Substitutions in an antibody Fv against a high-potential iron-sulfur protein

The target, high-potential iron-sulfur protein from Gammaproteobacteria: MEPDQSTGEQPTESSAADADADAADAQAGSQDASANETQPKLSEDSPQAKRLAYVHDADDVIASEQPRYEEGQQCTNCQLYQGTPDDEWAGCPLFAGKLVKGTGWCNAYAPRSG

The starting Fv, numbered sequentially along each chain: VH: QVQLQESGPGLVAPSQSLSITCTVSGFSRIEPISNWVRQPPGKGLEWLGMILDNGRTSYNSALKSRLSISKDNSKSQVFLKMNSLHTDDTARYYCARIDSDFDEYWGQGTTLTVSS VL: DIVLTQSPASLSASVGETVTITCRASGNIGNFLAWYQQKQGKSPQLLVYSASSLDDGVPSRFSGSGSGTQYSLKINSLQPEDFGSYYCQHDDVFLSTFGGGTKLEIK

Predicted starting complex, target first:
């Protein structure tokens, strides 16, 4: 008997949840905008990602182009990350309606309390 | 059609306080970044501060002791308060907002005159 | 705090000429530099973001360039509607500053 436990929380969940992203725009007012498990992942090619120099992997930051970048910075240790360090993807208020990757970085990085 | 409109008192005496409201219409989206900018007559633009959708603020370091930015998302409004006014604060005050698609919108601005 | 020094403060040019406006930053700002146009009596309008990316709808005769502390806005083949003031801006979301501006007069 088993619940298919070994596959329950595997990474594929986020890609399937992308199908429900449209519910937020159809019922934006009263809809649960915090339904973040169904939200689409932010694309590095989107205008908002480009505007803030967002990348999914902080190791891809080009330091000569990003003078505010310091090694070790990433979304999981950013004050704005709406997940725990164990969450691979979570919300960020700068990218409403989209998930950012926990290993990511953007120019608006703000460290948690110092 | 997105429109931003600033409204404020127009004329105030020195040492008093300013309160200006920026109202957004034509939107139902969250606007993550709101900025306040002023322009004295015949002079350039001066950034005053910003507020994120989650309430976090940041201010021009030269002015931050006198500034307060807040918002009311239920009314689609952002507020600028400035205390201890002096004649150098005479300017046109703009709100500028960046939406979730990172399109940038400016209001037409509202004029504040500080005169004794 | 970053200070932006813009030059020239004013210039006059004829329709069809090419002009360049420069912006010098007091420290390395990466590519976080924007250019705005402000026509008389109007609100500023974004032209260029991230040093060299044109905002939607901006004519291709405008171009931004530069890196580090030195940046430029170039306007090829000036048109009568290009008259106005131009400002550079450094904006990292939490802190922003503007250059002093350049008045462009078209003859």
């Amino acid at each position: 008997m088993e619940p298919d436990q070994s596959t329950g929380e595997q990474p594929t969940e986020s890609s399937a949840a992308d199908a429900d992203a449209d519910a937020a725009d159809a019922q934006a007012g009263s809809q649960d905008a915090s339904a973040n498990e169904t939200q689409p992942k932010l694309s590095e090619d989107s205008p908002q990602a480009k505007r803030l120099a967002y990348v999914h992997d902080a190791d891809d930051v080009i330091a000569s182009e990003q003078p505010r970048y310091e090694e070790g910075q990433q979304c999981t240790n950013c004050q704005l990350y709406q997940g725990t360090p164990d969450d691979e993807w979570a919300g960020c208020p700068l990218f409403a309606g989209k998930l950012v990757k926990g290993t990511g970085w953007c120019n608006a990085y703000a460290p948690r309390s110092g | 059609q997105v429109q931003l409109q600033e409204s404020g008192p127009g004329l105030v005496a020195p040492s008093q306080s300013l309160s200006i409201t920026c109202t957004v219409s034509g939107f139902s989206r969250i606007e993550p970044i709101s900025n306040w900018v002023r322009q004295p007559p015949g002079k350039g633009l001066e950034w005053l501060g910003m507020i994120l959708d989650n309430g976090r603020t940041s201010y021009n370091s030269a002015l931050k002791s006198r500034l307060s930015i807040s918002k009311d998302n239920s009314k689609s409004q952002v507020f600028l308060k400035m205390n201890s006014l002096h004649t150098d604060d005479t300017a046109r005050y703009y709100c500028a907002r960046i939406d979730s698609d990172f399109d940038e919108y400016w209001g037409q601005g509202t004029t504040l005159t500080v005169s004794s | 705090d970053i200070v932006l020094t813009q030059s020239p403060a004013s210039l006059s040019a004829s329709v069809g000429e090419t002009v360049t406006i420069t912006c010098r930053a007091s420290g390395n700002i990466g590519n976080f530099l924007a250019w705005y146009q402000q026509k008389q009596g109007k609100s500023p309008q974004l032209l260029v973001y991230s040093a060299s990316s044109l905002d939607d709808g901006v004519p291709s005769r405008f171009s931004g360039s530069g890196s580090g502390t030195q940046y430029s806005l170039k306007i090829n083949s000036l048109q009568p509607e290009d008259f106005g003031s131009y400002y550079c801006q450094h904006d990292d979301v939490f802190l922003s500053t503007f250059g002093g501006g350049t008045k462009l007069e078209i003859k």

Every structure and binding effect here is a computed estimate, presumably reasonable but never measured.

1. Problem: What happens on changing VL phenylalanine 94 to isoleucine, in CDR-L3? Solution: Predicted binding is weaker, so the parent sequence stays. Phe94 rests against target Leu80 and Ala108, whereas the variant has no reliable placement. A shorter, branched side chain may not span that surface.

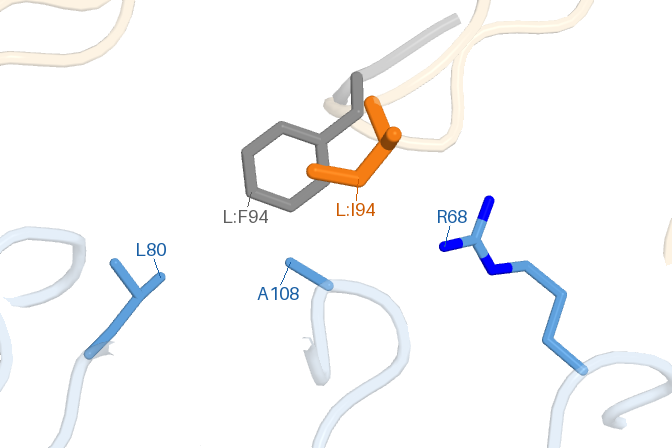
VL phenylalanine 94 to isoleucine near target Arg68, Leu80 and Ala108, with the old side chain gray, the new orange and the target's residues blue. Here and below, any dashes link polar atoms that lie close in one sampled model; the text follows the consensus of the predictions, so the two can differ.

2. Problem: Suppose we combine VH proline 32 to alanine, VH arginine 56 to asparagine and VL valine 93 to isoleucine? Solution: Predicted binding is about the same, and the parent sequence remains. Ala32 gives up proline's faint touch on target Pro93, Asn56 preserves the hydrogen bond to target Gln79, and Ile93 reaches target Leu52 as well as Ala108. The Fv shifts, separating VH Leu52 from target Leu94 and VH Asn54 from target Pro93. Gains and losses may cancel.

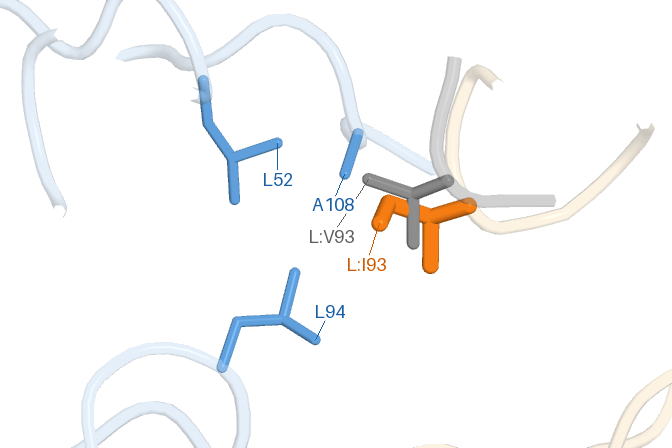
VL valine 93 to isoleucine, with target Leu52, Leu94 and Ala108.

3. Problem: How does VH leucine 52 to phenylalanine fare in CDR-H2? Solution: Predicted binding is much weaker, and leucine stays. It nestles against target Leu80 and Leu94, while the variant finds no dependable binding position. A rigid ring may fit these aliphatic neighbors poorly.

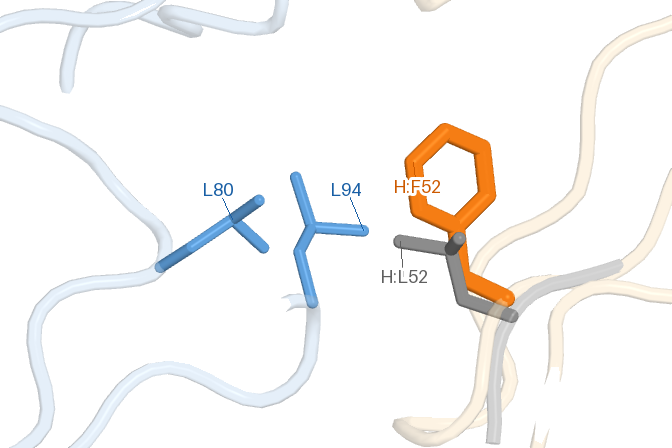
VH leucine 52 to phenylalanine, overlaid on the parent's pose, with target Leu80 and Leu94.

4. Problem: What follows from VH aspartate 101 to glutamate, VL glycine 30 to asparagine and VL aspartate 92 to asparagine? Solution: The variant is dropped, with weaker predicted binding. VH position 101 still just grazes target Gln48, and Asn30 gains a hydrogen bond to the target's Glu65 backbone. However, neutral Asn92 cannot keep the salt bridge to target Arg68, and VL Asn28 leaves target Pro67 as the Fv shifts. The lost charge pair is a plausible but unisolated cause.

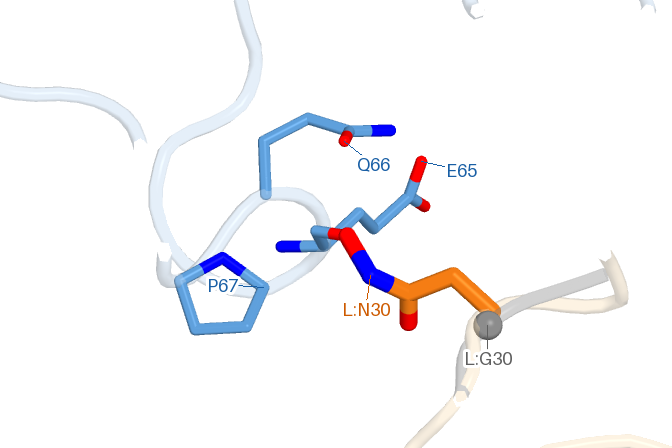
VL glycine 30 to asparagine, the parent overlaid on the new pose, with target Glu65, Gln66 and Pro67.

5. Problem: What does VL phenylalanine 32 to leucine do in CDR-L1? Solution: Predicted binding hardly changes, so the parent sequence stands. Leucine keeps the contact with target Asn107 but not target Leu52, and CDR-H2 loses contacts with target Gln79, Pro93 and Leu94. The ring appears dispensable, though why these losses cost so little is unclear.

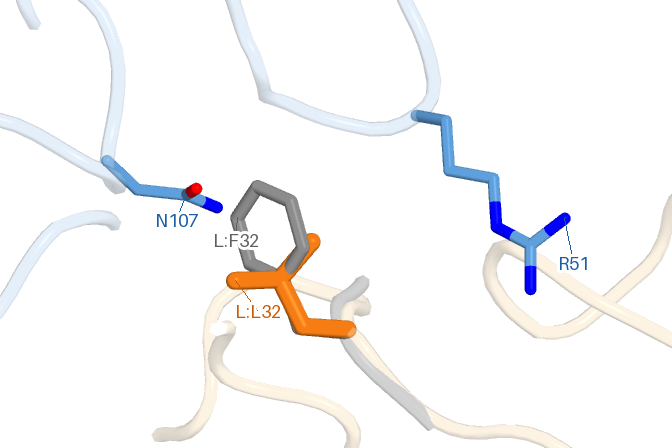
VL phenylalanine 32 to leucine, the parent overlaid on the new pose, with target Arg51 and Asn107.

6. Problem: And if VH arginine 56 to asparagine accompanies VL phenylalanine 94 to tyrosine? Solution: Predicted binding is similar, and neither substitution is kept. Asn56 again hydrogen-bonds to target Gln79. Tyr94 trades target Leu80 for Arg68 and adds a hydrogen bond to the target's Ala108 backbone, while VH Asn54 loses target Pro93. The new bond may merely offset the lost packing.

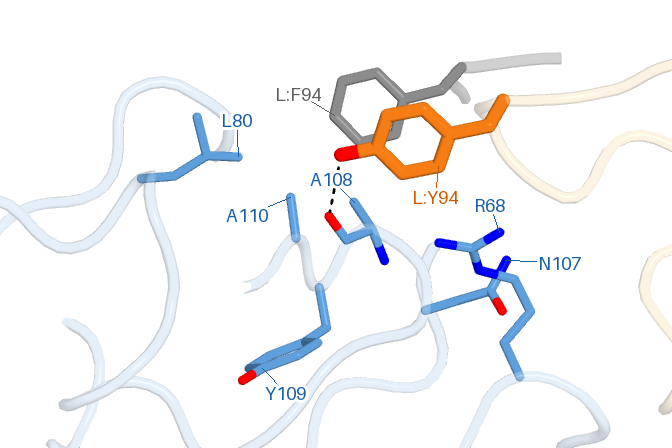
VL phenylalanine 94 to tyrosine, with target Arg68, Leu80 and Ala108.

7. Problem: What is the effect of VH proline 32 to valine, in CDR-H1? Solution: Predicted binding is stronger, and this variant becomes the parent sequence. Proline only brushes target Pro93, whereas valine settles against target Leu94, a nonpolar pairing that probably helps. Elsewhere, VL Asn28 gains a hydrogen bond to the target's Ser64 backbone, and VH Asn54 loses target Pro93.

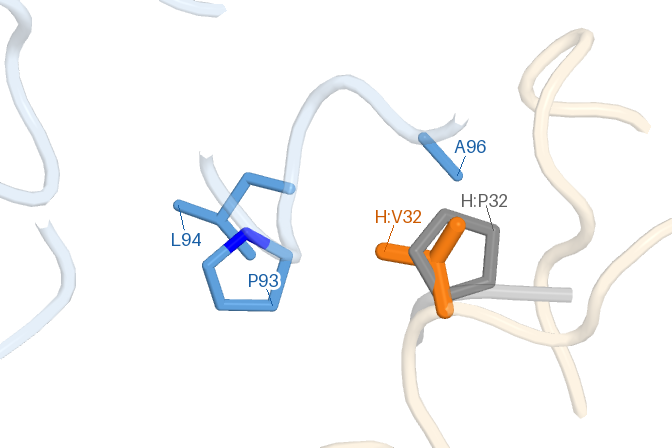
VH proline 32 to valine, with target Pro93, Leu94 and Ala96.

8. Problem: What comes of VL asparagine 28 to tryptophan, glycine 30 to lysine and tyrosine 49 to aspartate? Solution: Far weaker binding is predicted, so all are discarded. In the parent, Asn28 meets target Ser64 and Pro67, Gly30 skims target Glu65 and Pro67, and framework Tyr49 lies against target Arg51. The variant cannot be placed reliably. Added bulk in CDR-L1 or the missing tyrosine ring could be responsible.

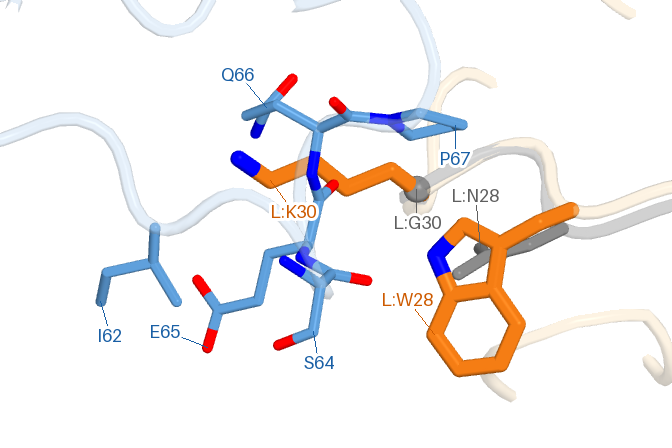
VL asparagine 28 to tryptophan and glycine 30 to lysine, overlaid on the parent's pose, with target Ser64, Glu65 and Pro67.

9. Problem: How about VH serine 100 to glutamate with VL phenylalanine 94 to tryptophan? Solution: The pair gives stronger predicted binding and joins the parent sequence. The Fv shifts, and where Ser100 only grazed target Gln48 and Ala96, Glu100 hydrogen-bonds to Gln48 through its own backbone. Trp94 keeps phenylalanine's contacts with target Leu80, Ala108 and Ala110 and adds a hydrogen bond to the Ala108 backbone. An indole offers both a broad face and a donor, though either substitution may supply the gain.

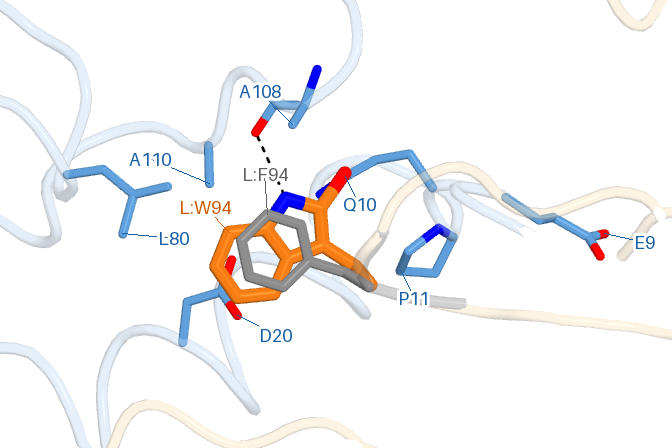
VL phenylalanine 94 to tryptophan, the parent overlaid on the new pose, with target Leu80, Ala108 and Ala110.

10. Problem: Where do VL phenylalanine 32 to tyrosine, tryptophan 94 to phenylalanine and serine 96 to asparagine lead? Solution: Predicted binding weakens, and the parent sequence holds. The Fv binds in a different orientation, with Tyr32 leaving target Leu52 and hydrogen-bonding to target Gln66 and Asn107. Phe94 still touches target Ala108 but loses the backbone bond, Leu80 and Ala110, which may outweigh tyrosine's gains. Neither residue at VL position 96 makes steady contact.

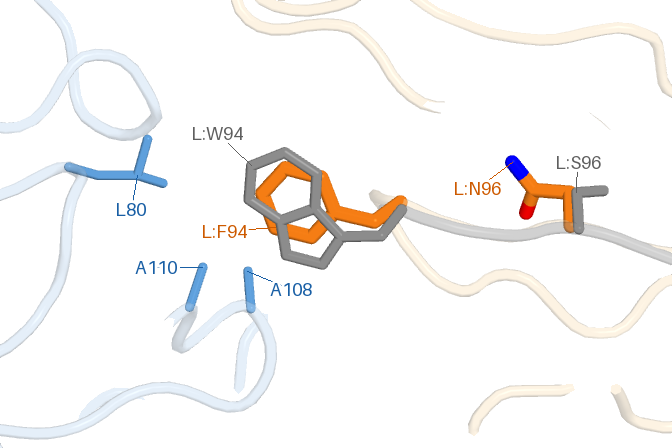
VL tryptophan 94 to phenylalanine and serine 96 to asparagine, the parent overlaid on the new pose, with target Leu80, Ala108 and Ala110.

11. Problem: What if we make VH isoleucine 30 to leucine, VL valine 93 to asparagine and VL serine 96 to glycine? Solution: Predicted binding is much weaker, and nothing carries forward. In the parent, Ile30 touches target Ala96, Val93 touches target Ala108, and Ser96 has no steady partner. The variant has no trustworthy placement. Polar asparagine may suit Ala108 poorly, or glycine may loosen CDR-L3.

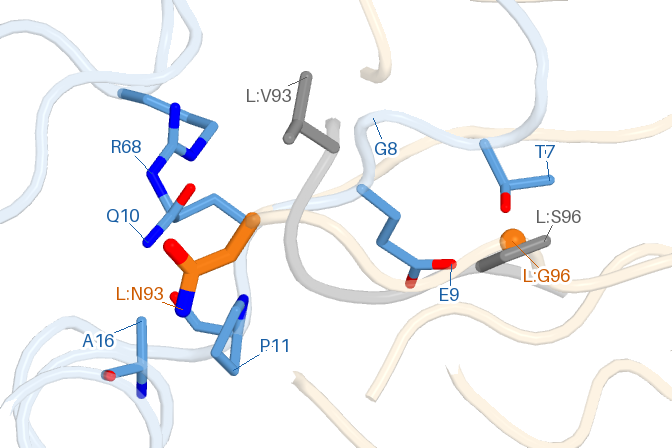
VL valine 93 to asparagine and serine 96 to glycine, overlaid on the parent's pose, with target Thr7 to Pro11 and Arg68.

12. Problem: What results from VL valine 93 to leucine with serine 96 to aspartate? Solution: Weaker predicted binding leaves the parent sequence in place. The Fv shifts and Leu93 adds target Leu94 to its Ala108 contact, while Asp96, like serine, has no lasting target partner. These contacts do not explain the decline.

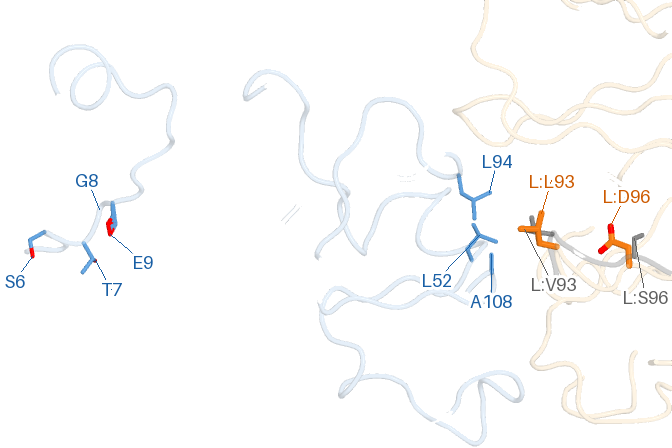
VL valine 93 to leucine and serine 96 to aspartate, with target Leu52, Leu94 and Ala108.

13. Problem: How do VH isoleucine 30 to threonine, VH glutamate 31 to methionine and VL phenylalanine 32 to glutamine act together? Solution: Predicted binding strengthens, giving a new parent sequence. Thr30 retains target Ala96, VH position 31 still lacks steady contact, and Gln32 keeps target Asn107 but releases target Leu52. As the Fv shifts, VH Glu100 loses its bond to target Gln48, and VL Asp92 loses packing, though not its salt bridge, with target Arg68. The contacts do not account for the gain, and no single substitution can be credited.

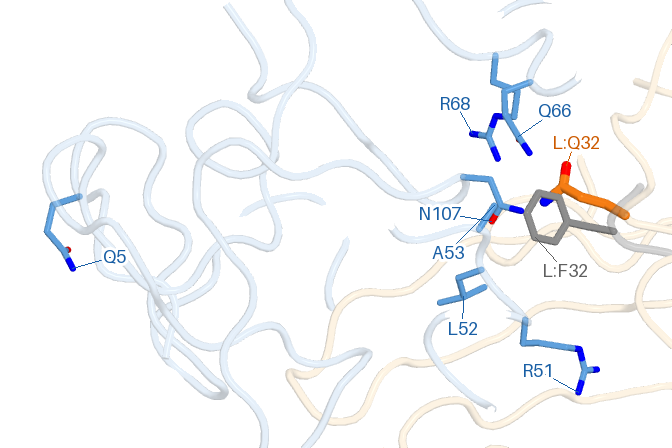
VL phenylalanine 32 to glutamine, with target Arg51, Leu52 and Asn107.

14. Problem: What does VL glycine 30 to arginine bring? Solution: Predicted binding is weaker, so glycine remains. Arginine lies against target Glu65, which glycine only skims, but forms no salt bridge. VH Glu100 regains its bond to target Gln48, yet VH Glu104 loses its salt bridge to target Arg51, and VL Asn28 and Gln32 leave target Pro67 and Asn107. The long side chain seems to nudge the Fv out of position.

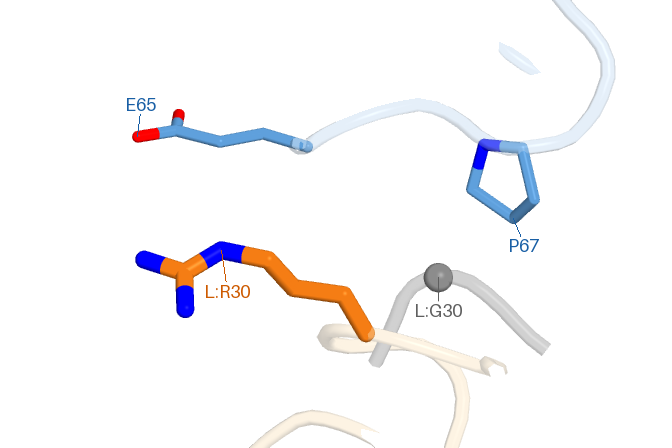
VL glycine 30 to arginine, with target Glu65 and Pro67.

15. Problem: How does VH leucine 52 to phenylalanine behave in the present parent sequence? Solution: It is set aside, as predicted binding is weaker. The ring keeps target Leu80 and Leu94, VH Glu100 recovers its bond to target Gln48, and VL Trp94 reaches target Gln79. But the shift pulls VH Thr30 from target Ala96 and VH Val32 from target Leu94, suggesting that the extra bulk displaces CDR-H1.

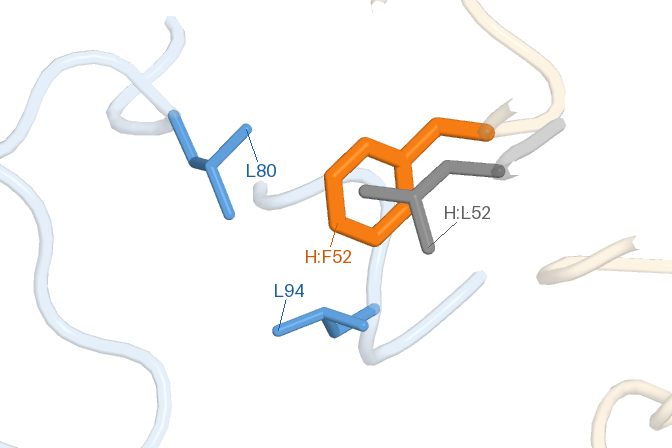
VH leucine 52 to phenylalanine, with target Leu80 and Leu94.

16. Problem: What happens with VH arginine 56 to valine? Solution: Predicted binding is essentially unchanged, and arginine stays. Valine cannot make the hydrogen bond to target Gln79 and only brushes Gln79 and Leu80, so that bond appears to contribute little.

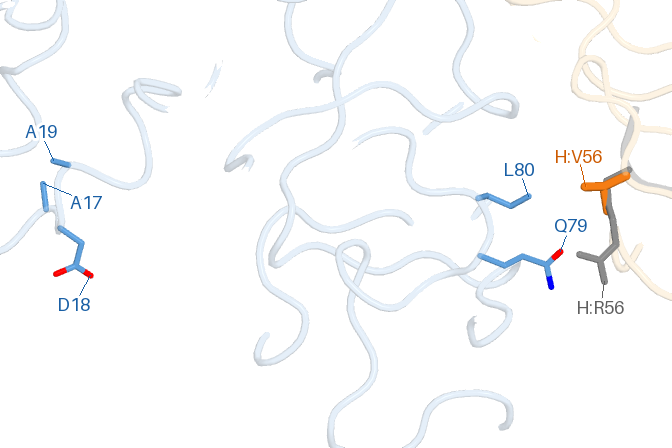
VH arginine 56 to valine, with target Gln79 and Leu80.

The best design is variant 13, with far stronger predicted binding than the start. It carries Thr30, Met31, Val32 and Glu100 in VH, and Gln32 and Trp94 in VL: VH: QVQLQESGPGLVAPSQSLSITCTVSGFSRTMVISNWVRQPPGKGLEWLGMILDNGRTSYNSALKSRLSISKDNSKSQVFLKMNSLHTDDTARYYCARIDEDFDEYWGQGTTLTVSS VL: DIVLTQSPASLSASVGETVTITCRASGNIGNQLAWYQQKQGKSPQLLVYSASSLDDGVPSRFSGSGSGTQYSLKINSLQPEDFGSYYCQHDDVWLSTFGGGTKLEIK

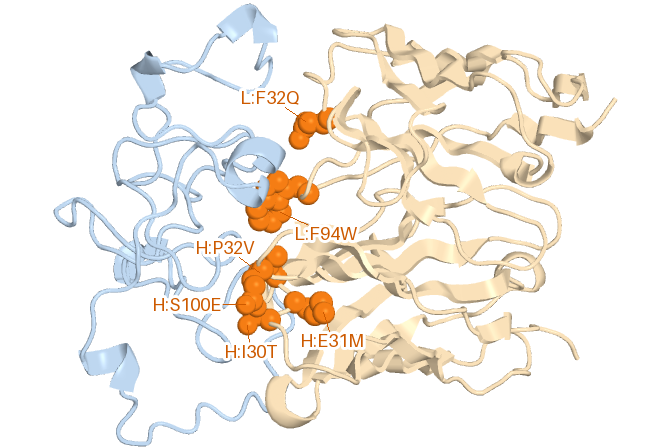
The final complex, target pale blue and binder pale orange, with side chains that differ from the start as orange spheres.

What does this target want? The predictions favor aliphatic side chains against its Leu80 and Leu94 loops, supplied by VH Val32, Ile33 and Leu52. They favor tryptophan at VL 94, covering target Leu80, Ala108 and Ala110 while bonding to the backbone, with nonpolar VL Val93 alongside. In the best model, aromatic VH Phe102 lies along the target's Gln48 to Leu52 helix, and VL Tyr49 flanks target Arg51. Acidic residues meet the target's arginines: VH Glu104 and VL Asp91 at Arg51, and VL Asp92 at Arg68. VH 56 and VL 32 are more tolerant.

The predictions disfavor phenylalanine at VH 52, isoleucine at VL 94 and arginine in place of VL Gly30. Removing the charge of VL Asp92 or replacing VL Ser96 also looks risky, though both are tested only in combinations.